# Nanobody substitutions against FtsZ-localized protein A

The nanobody covered a mixed surface on FtsZ-localized protein A of Caulobacter vibrioides: several strands, a helical stretch and adjoining loops, with hydrophobic side chains lying among charged ones.

Target sequence: MSVERTLHHFPLDPASRQVRLALGEKRLPFVEMQVRYWEMPPEFTSLNPSGMPPVLVETKHQRNLVICETRAILEHIEETETEPPLLGRDPAERAEARRLLQWFDRKFDNEVNGFLLHEKMEKRLLRMGAPDLAALRQGREALRMHLGYIESLLQTRDWLAGRRMSLADFAAAAHLSVIDYFGDVPWKDFQAAKTWYMKLKSRPCFRPILADRWPGLAPAAHYDDLDF

Starting nanobody: EVQLVESGGGVVQPGGSLRLSCAASGFTFRNALLYWYRQAAGIERELIASINSSLTTYYADSVKGRFTISRDNSENTMYLQMNSLRAEDTGLYYCVKAGERPPDDPGGIIENHWGQGTLVTVSS

Modelled complex:
């Protein structure tokens, strides 16, 4: 009870959503402070030189511990709030969970978000004109390859990193959830991935994610349906 | 030197209103993240509202709909308009400026800047 948590975040940011899911799954209260990071607010950039959310601030006795960068935040939470464990109990389990965290935060982000979220979200936030159709096709093709990879993992695993739900599942779900907000996930062609995602979508920690709305960026009609 | 001076506290009946002010100096006011905290007797300080340089606000559930935070960058002053006051709103109200991490600070720990507080008493 002695630690006050504040998360500086953007609701439609996959990195921010990973931290929100982790805090929610561990039932840790936190204050949400929304940041319009594309406007580079001076108080935010002085807090994190990269200028990107999320940033977790933990306050105890009026002193702030500021933790920047998604992976650093997630590891800190796992080290200081051990239940329920979200990273695995032995080194091999943790290595696979961390591998998949990196997969989604680098490869998925570059190949999918860099096209789909850039064209459909960032251009709108920055008023940069209409989406480029070729870029959208490229992002959608990459998304299908990533969904296929998820399904290949699920052929032999209950969860993406193995037998237990982990931060790897939250990373994947956080990234997919933002794309699903814009209606671009082809769920009908990837039934195993859909079934896996539905298990995550139905968790209490996911409810705030499904409630997110940003002015001028309406979600797809099915976005908050648990039985889609 | 950062200075934060609260004013406008006082005694008010339930259902009444007060407007708190925080006069600030010693920093670039328009660039700051600012807070109101309150502290009731025997309780830890509670963040009740915040406003950033983009005018994005946060309110604690206990005050949402009744309190309004605002800032006047030309006068370096932050305000808290408190309406529909209740007995549980009684406490010491602090103006707070968020600390800023210099880009080369390796520690990751920063301290906020606090005013002395202004007392609000809601009693019948």
């Amino acid at each position: 009870m002695s630690v006050e948590r504040t998360l500086h975040h953007f609701p439609l940011d996959p990195a921010s959503r990973q931290v929100r899911l982790a805090l929610g799954e561990k039932r840790l209260p936190f204050v949400e402070m929304q940041v319009r990071y594309w406007e580079m607010p001076p108080e935010f950039t002085s807090l994190n030189p990269s200028g990107m959310p999320p940033v977790l601030v933990e306050t105890k006795h009026q002193r702030n511990l500021v933790i920047c960068e998604t992976r650093a935040i997630l590891e800190h939470i796992e080290e200081t709030e051990t239940e329920p464990p979200l990273l695995g109990r032995d080194p091999a389990e943790r290595a696979e969970a961390r591998r998949l965290l990196q997969w989604f935060d680098r490869k998925f982000d570059n190949e999918v978000n860099g096209f789909l979220l850039h064209e459909k979200m960032e251009k709108r936030l920055l008023r940069m004109g209409a989406p480029d159709l070729a870029a959208l096709r490229q992002g959608r093709e990459a998304l299908r390859m990533h969904l296929g990879y998820i399904e290949s993992l699920l052929q032999t695993r209950d969860w993406l990193a193995g037998r237990r739900m982990s931060l790897a599942d939250f990373a994947a779900a956080a990234h997919l959830s933002v794309i699903d907000y814009f209606g671009d996930v082809p769920w009908k062609d990837f039934q195993a991935a859909k079934t896996w995602y539905m298990k995550l979508k139905s968790r209490p920690c996911f409810r705030p994610i499904l409630a997110d709305r940003w002015p001028g960026l309406a979600p797809a009609a099915h976005y908050d349906d648990l039985d889609f | 030197e950062v200075q934060l001076v609260e004013s406008g506290g006082g005694v008010v009946q339930p259902g009444g209103s007060l407007r708190l002010s925080c006069a600030a100096s010693g920093f670039t006011f328009r660039n700051a993240l600012l807070y109101w905290y309150r502290q009731a007797a025997g309780i830890e300080r509670e963040l009740i509202a915040s406003i950033n340089s983009s005018l994005t606000t946060y309110y604690a559930d206990s005050v949402k709909g009744r309190f309004t935070i605002s800032r006047d960058n030309s006068e370096n002053t932050m305000y808290l308009q408190m309406n529909s006051l209740r007995a549980e709103d009684t406490g010491l109200y602090y103006c707070v400026k968020a600390g800023e991490r210099p880009p080369d600070d390796p520690g990751g720990i920063i301290e906020n800047h606090w005013g002395q507080g202004t007392l609000v008493t809601v009693s019948s």

At the outset, CDR1 and CDR2 lay over target Val31, Met33, Pro42 and Glu43, while CDR3 ran along the target strand from Arg63 to Val66 and reached target Leu47. Numbering is sequential along each chain and follows no antibody scheme, and all substitutions are in the binder. The structures and binding outcomes described here were computed, not measured.

1. The predicted effect of p.Glu111His was positive, and it was carried forward. In CDR3, Glu111 had formed a salt bridge with target Arg63, whereas histidine only grazed target Asn64. That asparagine lost a hydrogen bond to binder Asn112 and gained one to the backbone of binder Ile110. Better backbone contact may have outweighed the lost charge pair.

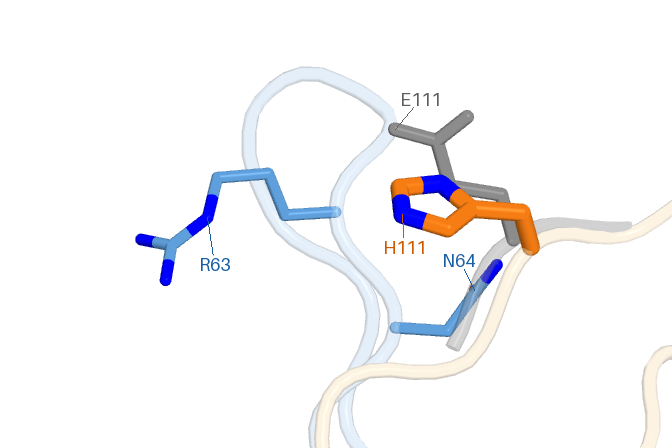
Binder p.Glu111His beside target Arg63 and Asn64, with the old side chain gray, the new one orange and target residues blue. These views use one predicted model apiece and draw its polar contacts as dashes; the text goes by what most predictions agree on, which may be fewer bonds.

2. The pair p.Tyr35Lys + p.Gly108Trp was predicted to be tolerated, about level with the best design so far, and was not kept. In CDR3, Trp108 preserved glycine's backbone hydrogen bond with target Val66 and added packing against target Val66 and Cys68. In CDR1, Lys35 gave up tyrosine's contact with target Met33. Gain and loss may have cancelled.

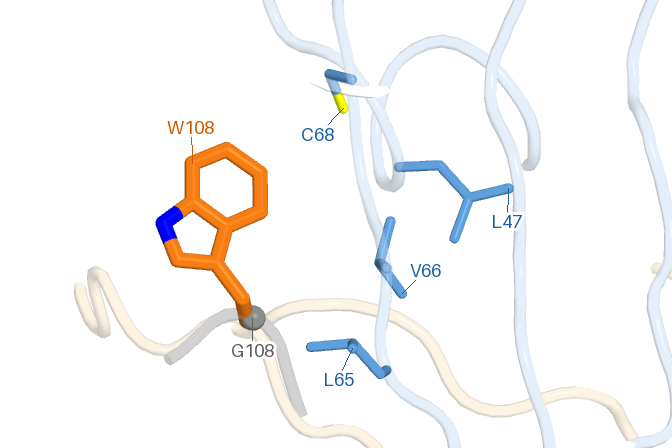
Binder p.Gly108Trp with target Leu47, Leu65, Val66 and Cys68.

3. With p.Ala98Gln + p.Arg101Leu, the design was expected to be a slightly stronger binder and became the best design so far. In CDR3, Ala98 had made no lasting contact, but glutamine hydrogen-bonded to the backbone of target Glu43 and rested against target Leu47. Leu101 lost arginine's hydrogen bonds to the target backbone and lay against target Leu47 and Val66. Covering this hydrophobic patch plausibly helped, though neither substitution was tested alone.

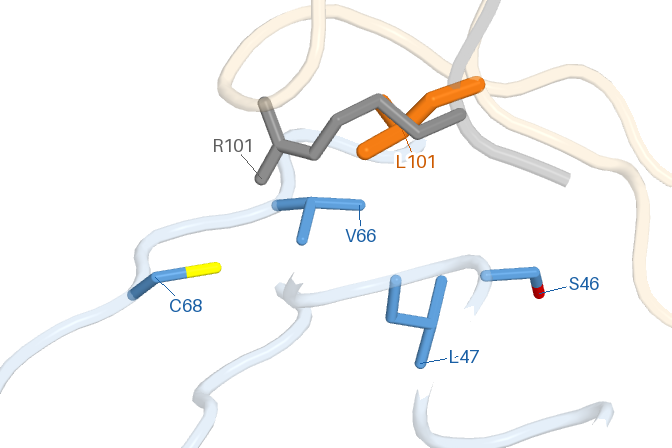
Binder p.Arg101Leu with target Ser46, Leu47, Val66 and Cys68.

4. In CDR2, p.Ser54Tyr was predicted to be severely damaging and was dropped. Serine had only skimmed target Arg36, Glu39 and Pro41; tyrosine hydrogen-bonded to the first two. However, binder Asn31, Leu33 and Leu47 lost their respective contacts with target Pro42, Glu43 and Val31. The bulky ring probably made its new bonds at the cost of displacing the nanobody.

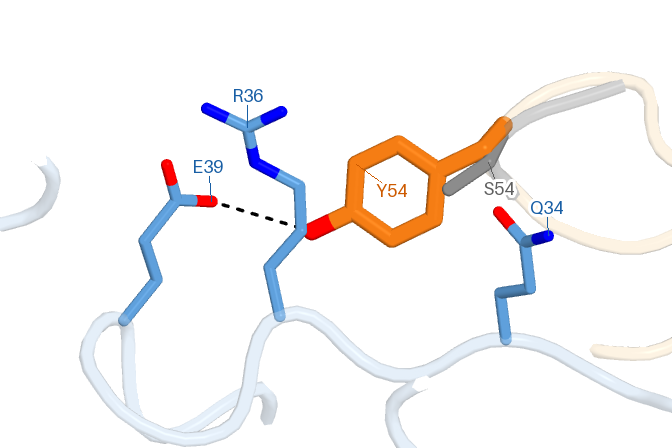
Binder p.Ser54Tyr near target Gln34, Arg36 and Glu39, with the old binder superimposed on the new pose.

5. The CDR3 pair p.Gln98Glu + p.Pro106Phe had a strongly negative predicted effect and was discarded. Gln98 had engaged target Glu43 and Leu47, while Pro106 had no stable partner. The new complex could not be modelled reliably, so contacts cannot explain the result. Repulsion between binder Glu98 and target Glu43 is one possibility.

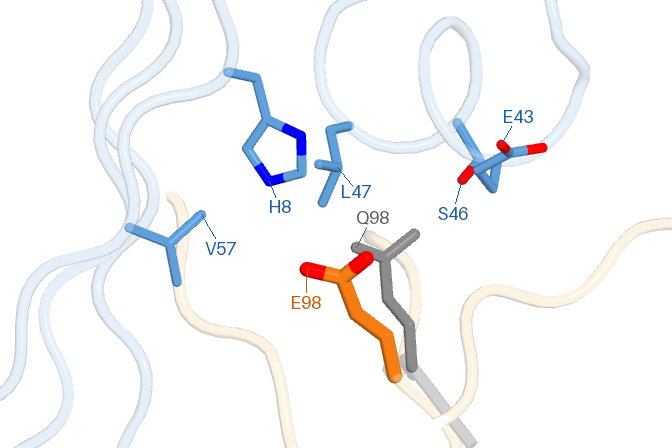
Binder p.Gln98Glu with target His8, Glu43, Ser46 and Leu47.

6. Together, p.Thr56Asp + p.Asp105Ser were expected to help slightly, and both were kept. In CDR2, Thr56 had just brushed target Gln34, whereas aspartate formed a salt bridge with target Arg36. CDR3 position 105 had no persistent contact before or after, and binder Leu101 lost its packing against target Leu47. The new charge pair seems the likelier source of the gain, but it was not isolated.

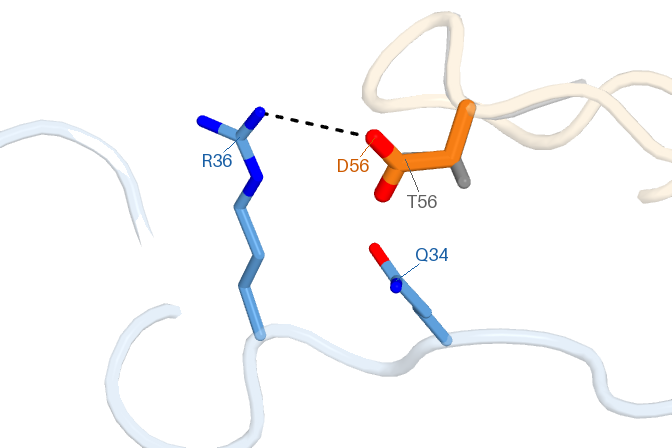
Binder p.Thr56Asp with target Gln34 and Arg36.

7. The predicted effect of p.Tyr35Trp was neutral, so tyrosine stayed. The larger CDR1 ring lost contact with target Met33, but binder Asn52 took up packing there and binder Leu101 regained target Leu47. These adjustments may have compensated.

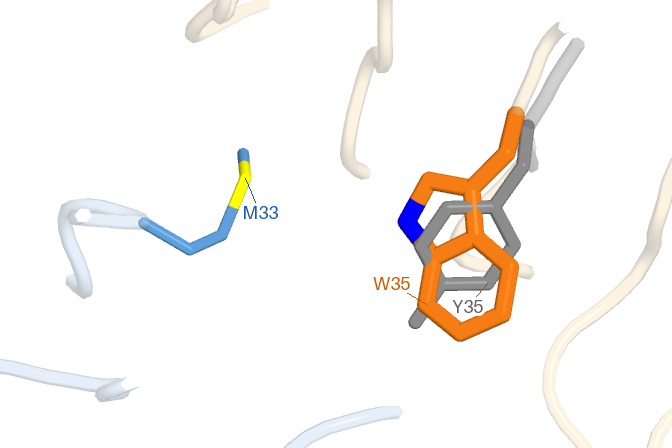
Binder p.Tyr35Trp with target Met33.

8. The design carrying p.Ile109Tyr + p.Ile110Val was expected to be a weaker binder and was set aside. In CDR3, Tyr109 still lay against target Arg63 and Leu65 and added a hydrogen bond to the arginine. Val110 kept the backbone pairing with target Asn64 but, being shorter than isoleucine, no longer reached target Leu47. Binder Gln98 also lost target Glu43 and Leu47, suggesting that uncovering the leucine cost more than new hydrogen bonds returned.

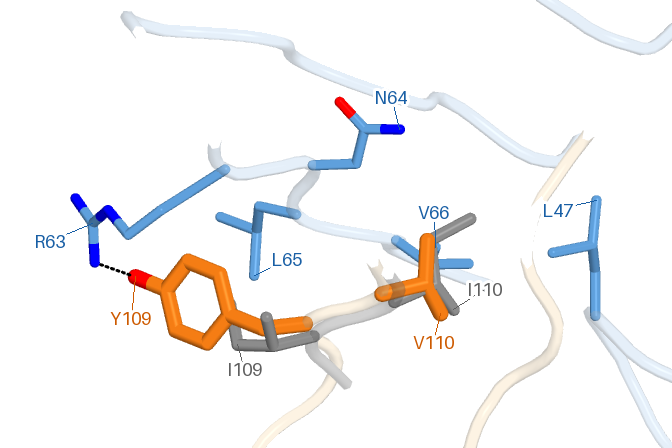
Binder p.Ile109Tyr + p.Ile110Val with target Leu47 and Arg63 through Val66.

9. Combining p.Asp56Gln + p.Glu100Leu + p.Ile110His was expected to hurt greatly, and none was retained. No dependable binding arrangement emerged, so the cause is uncertain. Glu100 in CDR3 had only grazed target Ser46. The other substitutions removed the charge facing target Arg36 and put a polar ring where isoleucine had covered target Leu47 and Val66, both plausible liabilities.

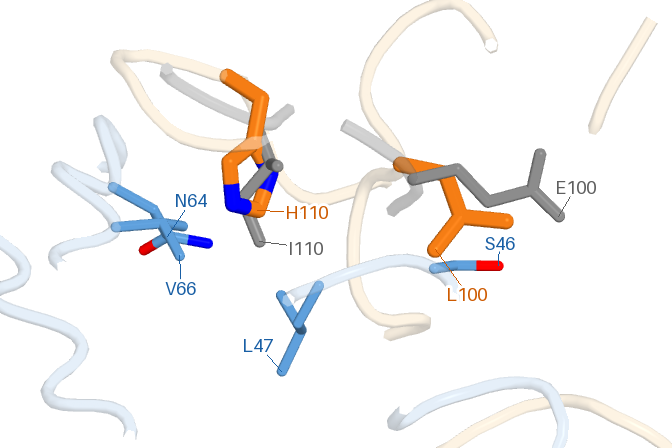
Binder p.Glu100Leu + p.Ile110His with target Ser46, Leu47, Asn64 and Val66.

10. The set p.Tyr35Ser + p.Asn52Lys + p.Ile109Trp was predicted to be highly damaging and was rejected. Ser35 lost target Met33, while Lys52 in CDR2 kept the hydrogen bond to the backbone of target Gln34, and Trp109 kept isoleucine's partners. Elsewhere, binder Asp56 lost its salt bridge and binder Ile110 slipped off target Leu47. Lysine may have disturbed the nearby charge pair, or tryptophan may have shifted CDR3.

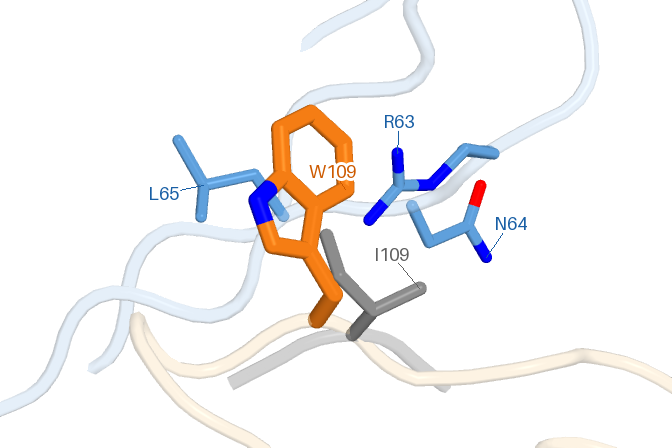
Binder p.Ile109Trp with target Arg63, Asn64 and Leu65.

11. For p.Asn52Asp + p.Asn112Asp, the predicted effect was negative, and both asparagines stayed. Asp52 exchanged the hydrogen bond to target Gln34 for a position close to target Glu43, where like charges presumably repelled. In CDR3, Asp112 turned a faint contact with target Asn64 into a hydrogen bond, but binder Ile109 lost its packing against target Arg63 and Leu65.

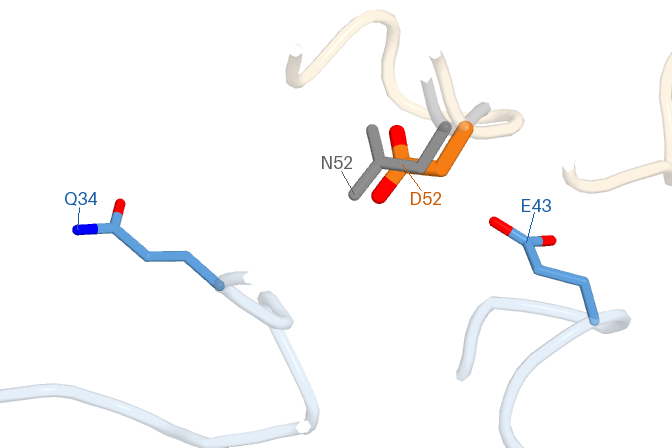
Binder p.Asn52Asp with target Gln34 and Glu43.

12. In CDR3, p.Pro102Asp + p.Ser105Asp + p.His111Glu was predicted to be slightly advantageous and gave the best design so far. Asp105 formed a salt bridge with target Arg63, where serine had found no partner. Position 102 remained without steady contact, and Glu111, like histidine, touched the target only lightly. A more acidic loop may have suited the arginine. Positions 105 and 111 had regained their starting residues, yet the salt bridge now came from 105, a reminder that contacts depend on context.

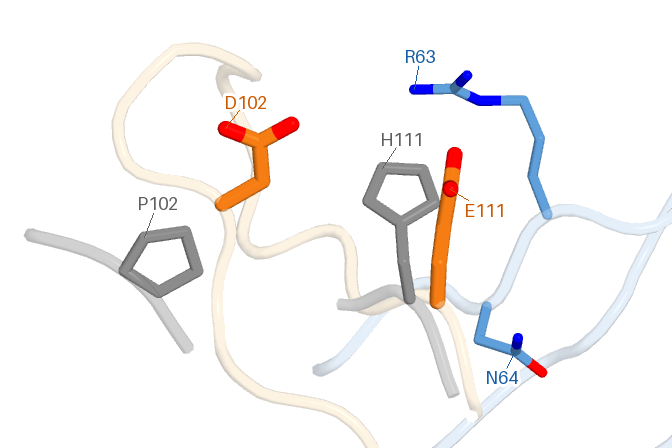
Binder p.Pro102Asp + p.His111Glu with target Arg63 and Asn64.

13. The CDR3 substitutions p.Gln98Met + p.Gly107Pro were expected to make little difference and were not adopted. Methionine lost glutamine's hydrogen bond but lay against target Glu43 and Leu47, while position 107 stayed marginal to the interface. Packing may have stood in for the polar bond.

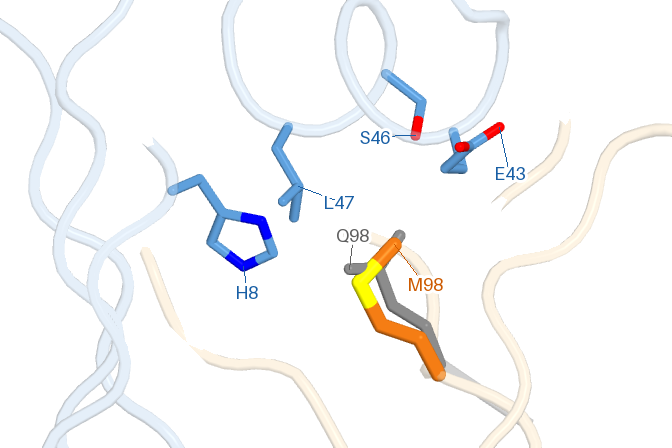
Binder p.Gln98Met with target His8, Glu43, Ser46 and Leu47.

14. A slightly weaker binder was expected from p.Ala32Arg + p.Gly108Val + p.Ile109Met, which was not kept. CDR1 position 32 only skimmed target Glu43 either way. CDR3 appeared to slip by one residue: backbone pairing with target Val66 passed from binder position 108 to 107, and that with target Asn64 from 110 to 109. Val108 now met target Arg63, and binder Gln98 lost its contacts, perhaps the price of the shifted register.

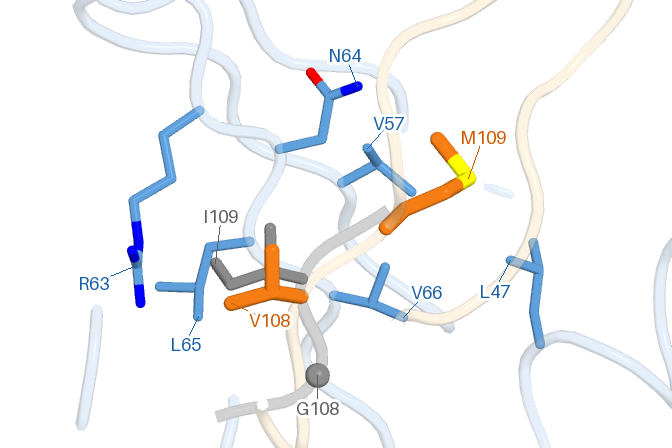
Binder p.Gly108Val + p.Ile109Met with target Leu47, Val57 and Arg63 through Val66.

15. The predicted effect of p.Asp56Trp + p.Asp105Gln + p.Ile109Ala was strongly negative, and the set was dropped. Trp56 lay against target Met33 and Gln34 instead of pairing with target Arg36. Gln105 reduced the salt bridge with target Arg63 to a hydrogen bond, and Ala109 scarcely reached target Arg63 and Leu65, which isoleucine had covered. Any of these losses could have contributed.

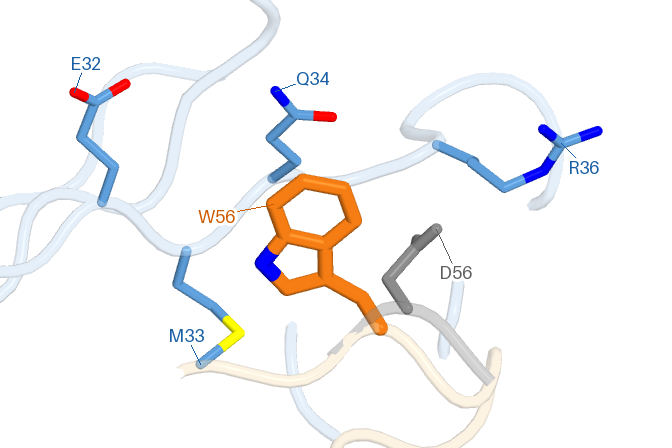
Binder p.Asp56Trp with target Glu32, Met33, Gln34 and Arg36.

Design 12 was the best overall, differing from the start by p.Thr56Asp + p.Ala98Gln + p.Arg101Leu + p.Pro102Asp. It was expected to be a much stronger binder than the starting nanobody, with moderate confidence in its modelled interface.

Final nanobody: EVQLVESGGGVVQPGGSLRLSCAASGFTFRNALLYWYRQAAGIERELIASINSSLDTYYADSVKGRFTISRDNSENTMYLQMNSLRAEDTGLYYCVKQGELDPDDPGGIIENHWGQGTLVTVSS

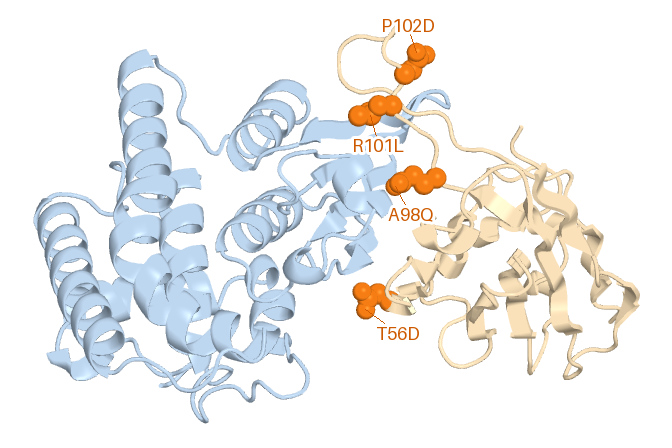
The final complex, with the target pale blue, the binder pale orange and side chains that differ from the start as orange spheres.

For this target, the predictions favored a CDR3 whose backbone paired with target Val66 and Asn64 through binder positions 108 and 110. They favored isoleucine at 109 against target Arg63 and Leu65, hydrophobic Leu101 and Ile110 over target Leu47 and Val66, and a long, neutral side chain at 98. Around this core, they preferred aspartates at binder positions 56 and 105, facing target Arg36 and Arg63, and a small polar residue at 54, while binder position 35 seemed more permissive. They argued against bulk at 54 and, on the evidence of combined substitutions only, against charge at 52, an acid at 98, a smaller or polar residue at 110, and new contacts bought by uncovering target Leu47.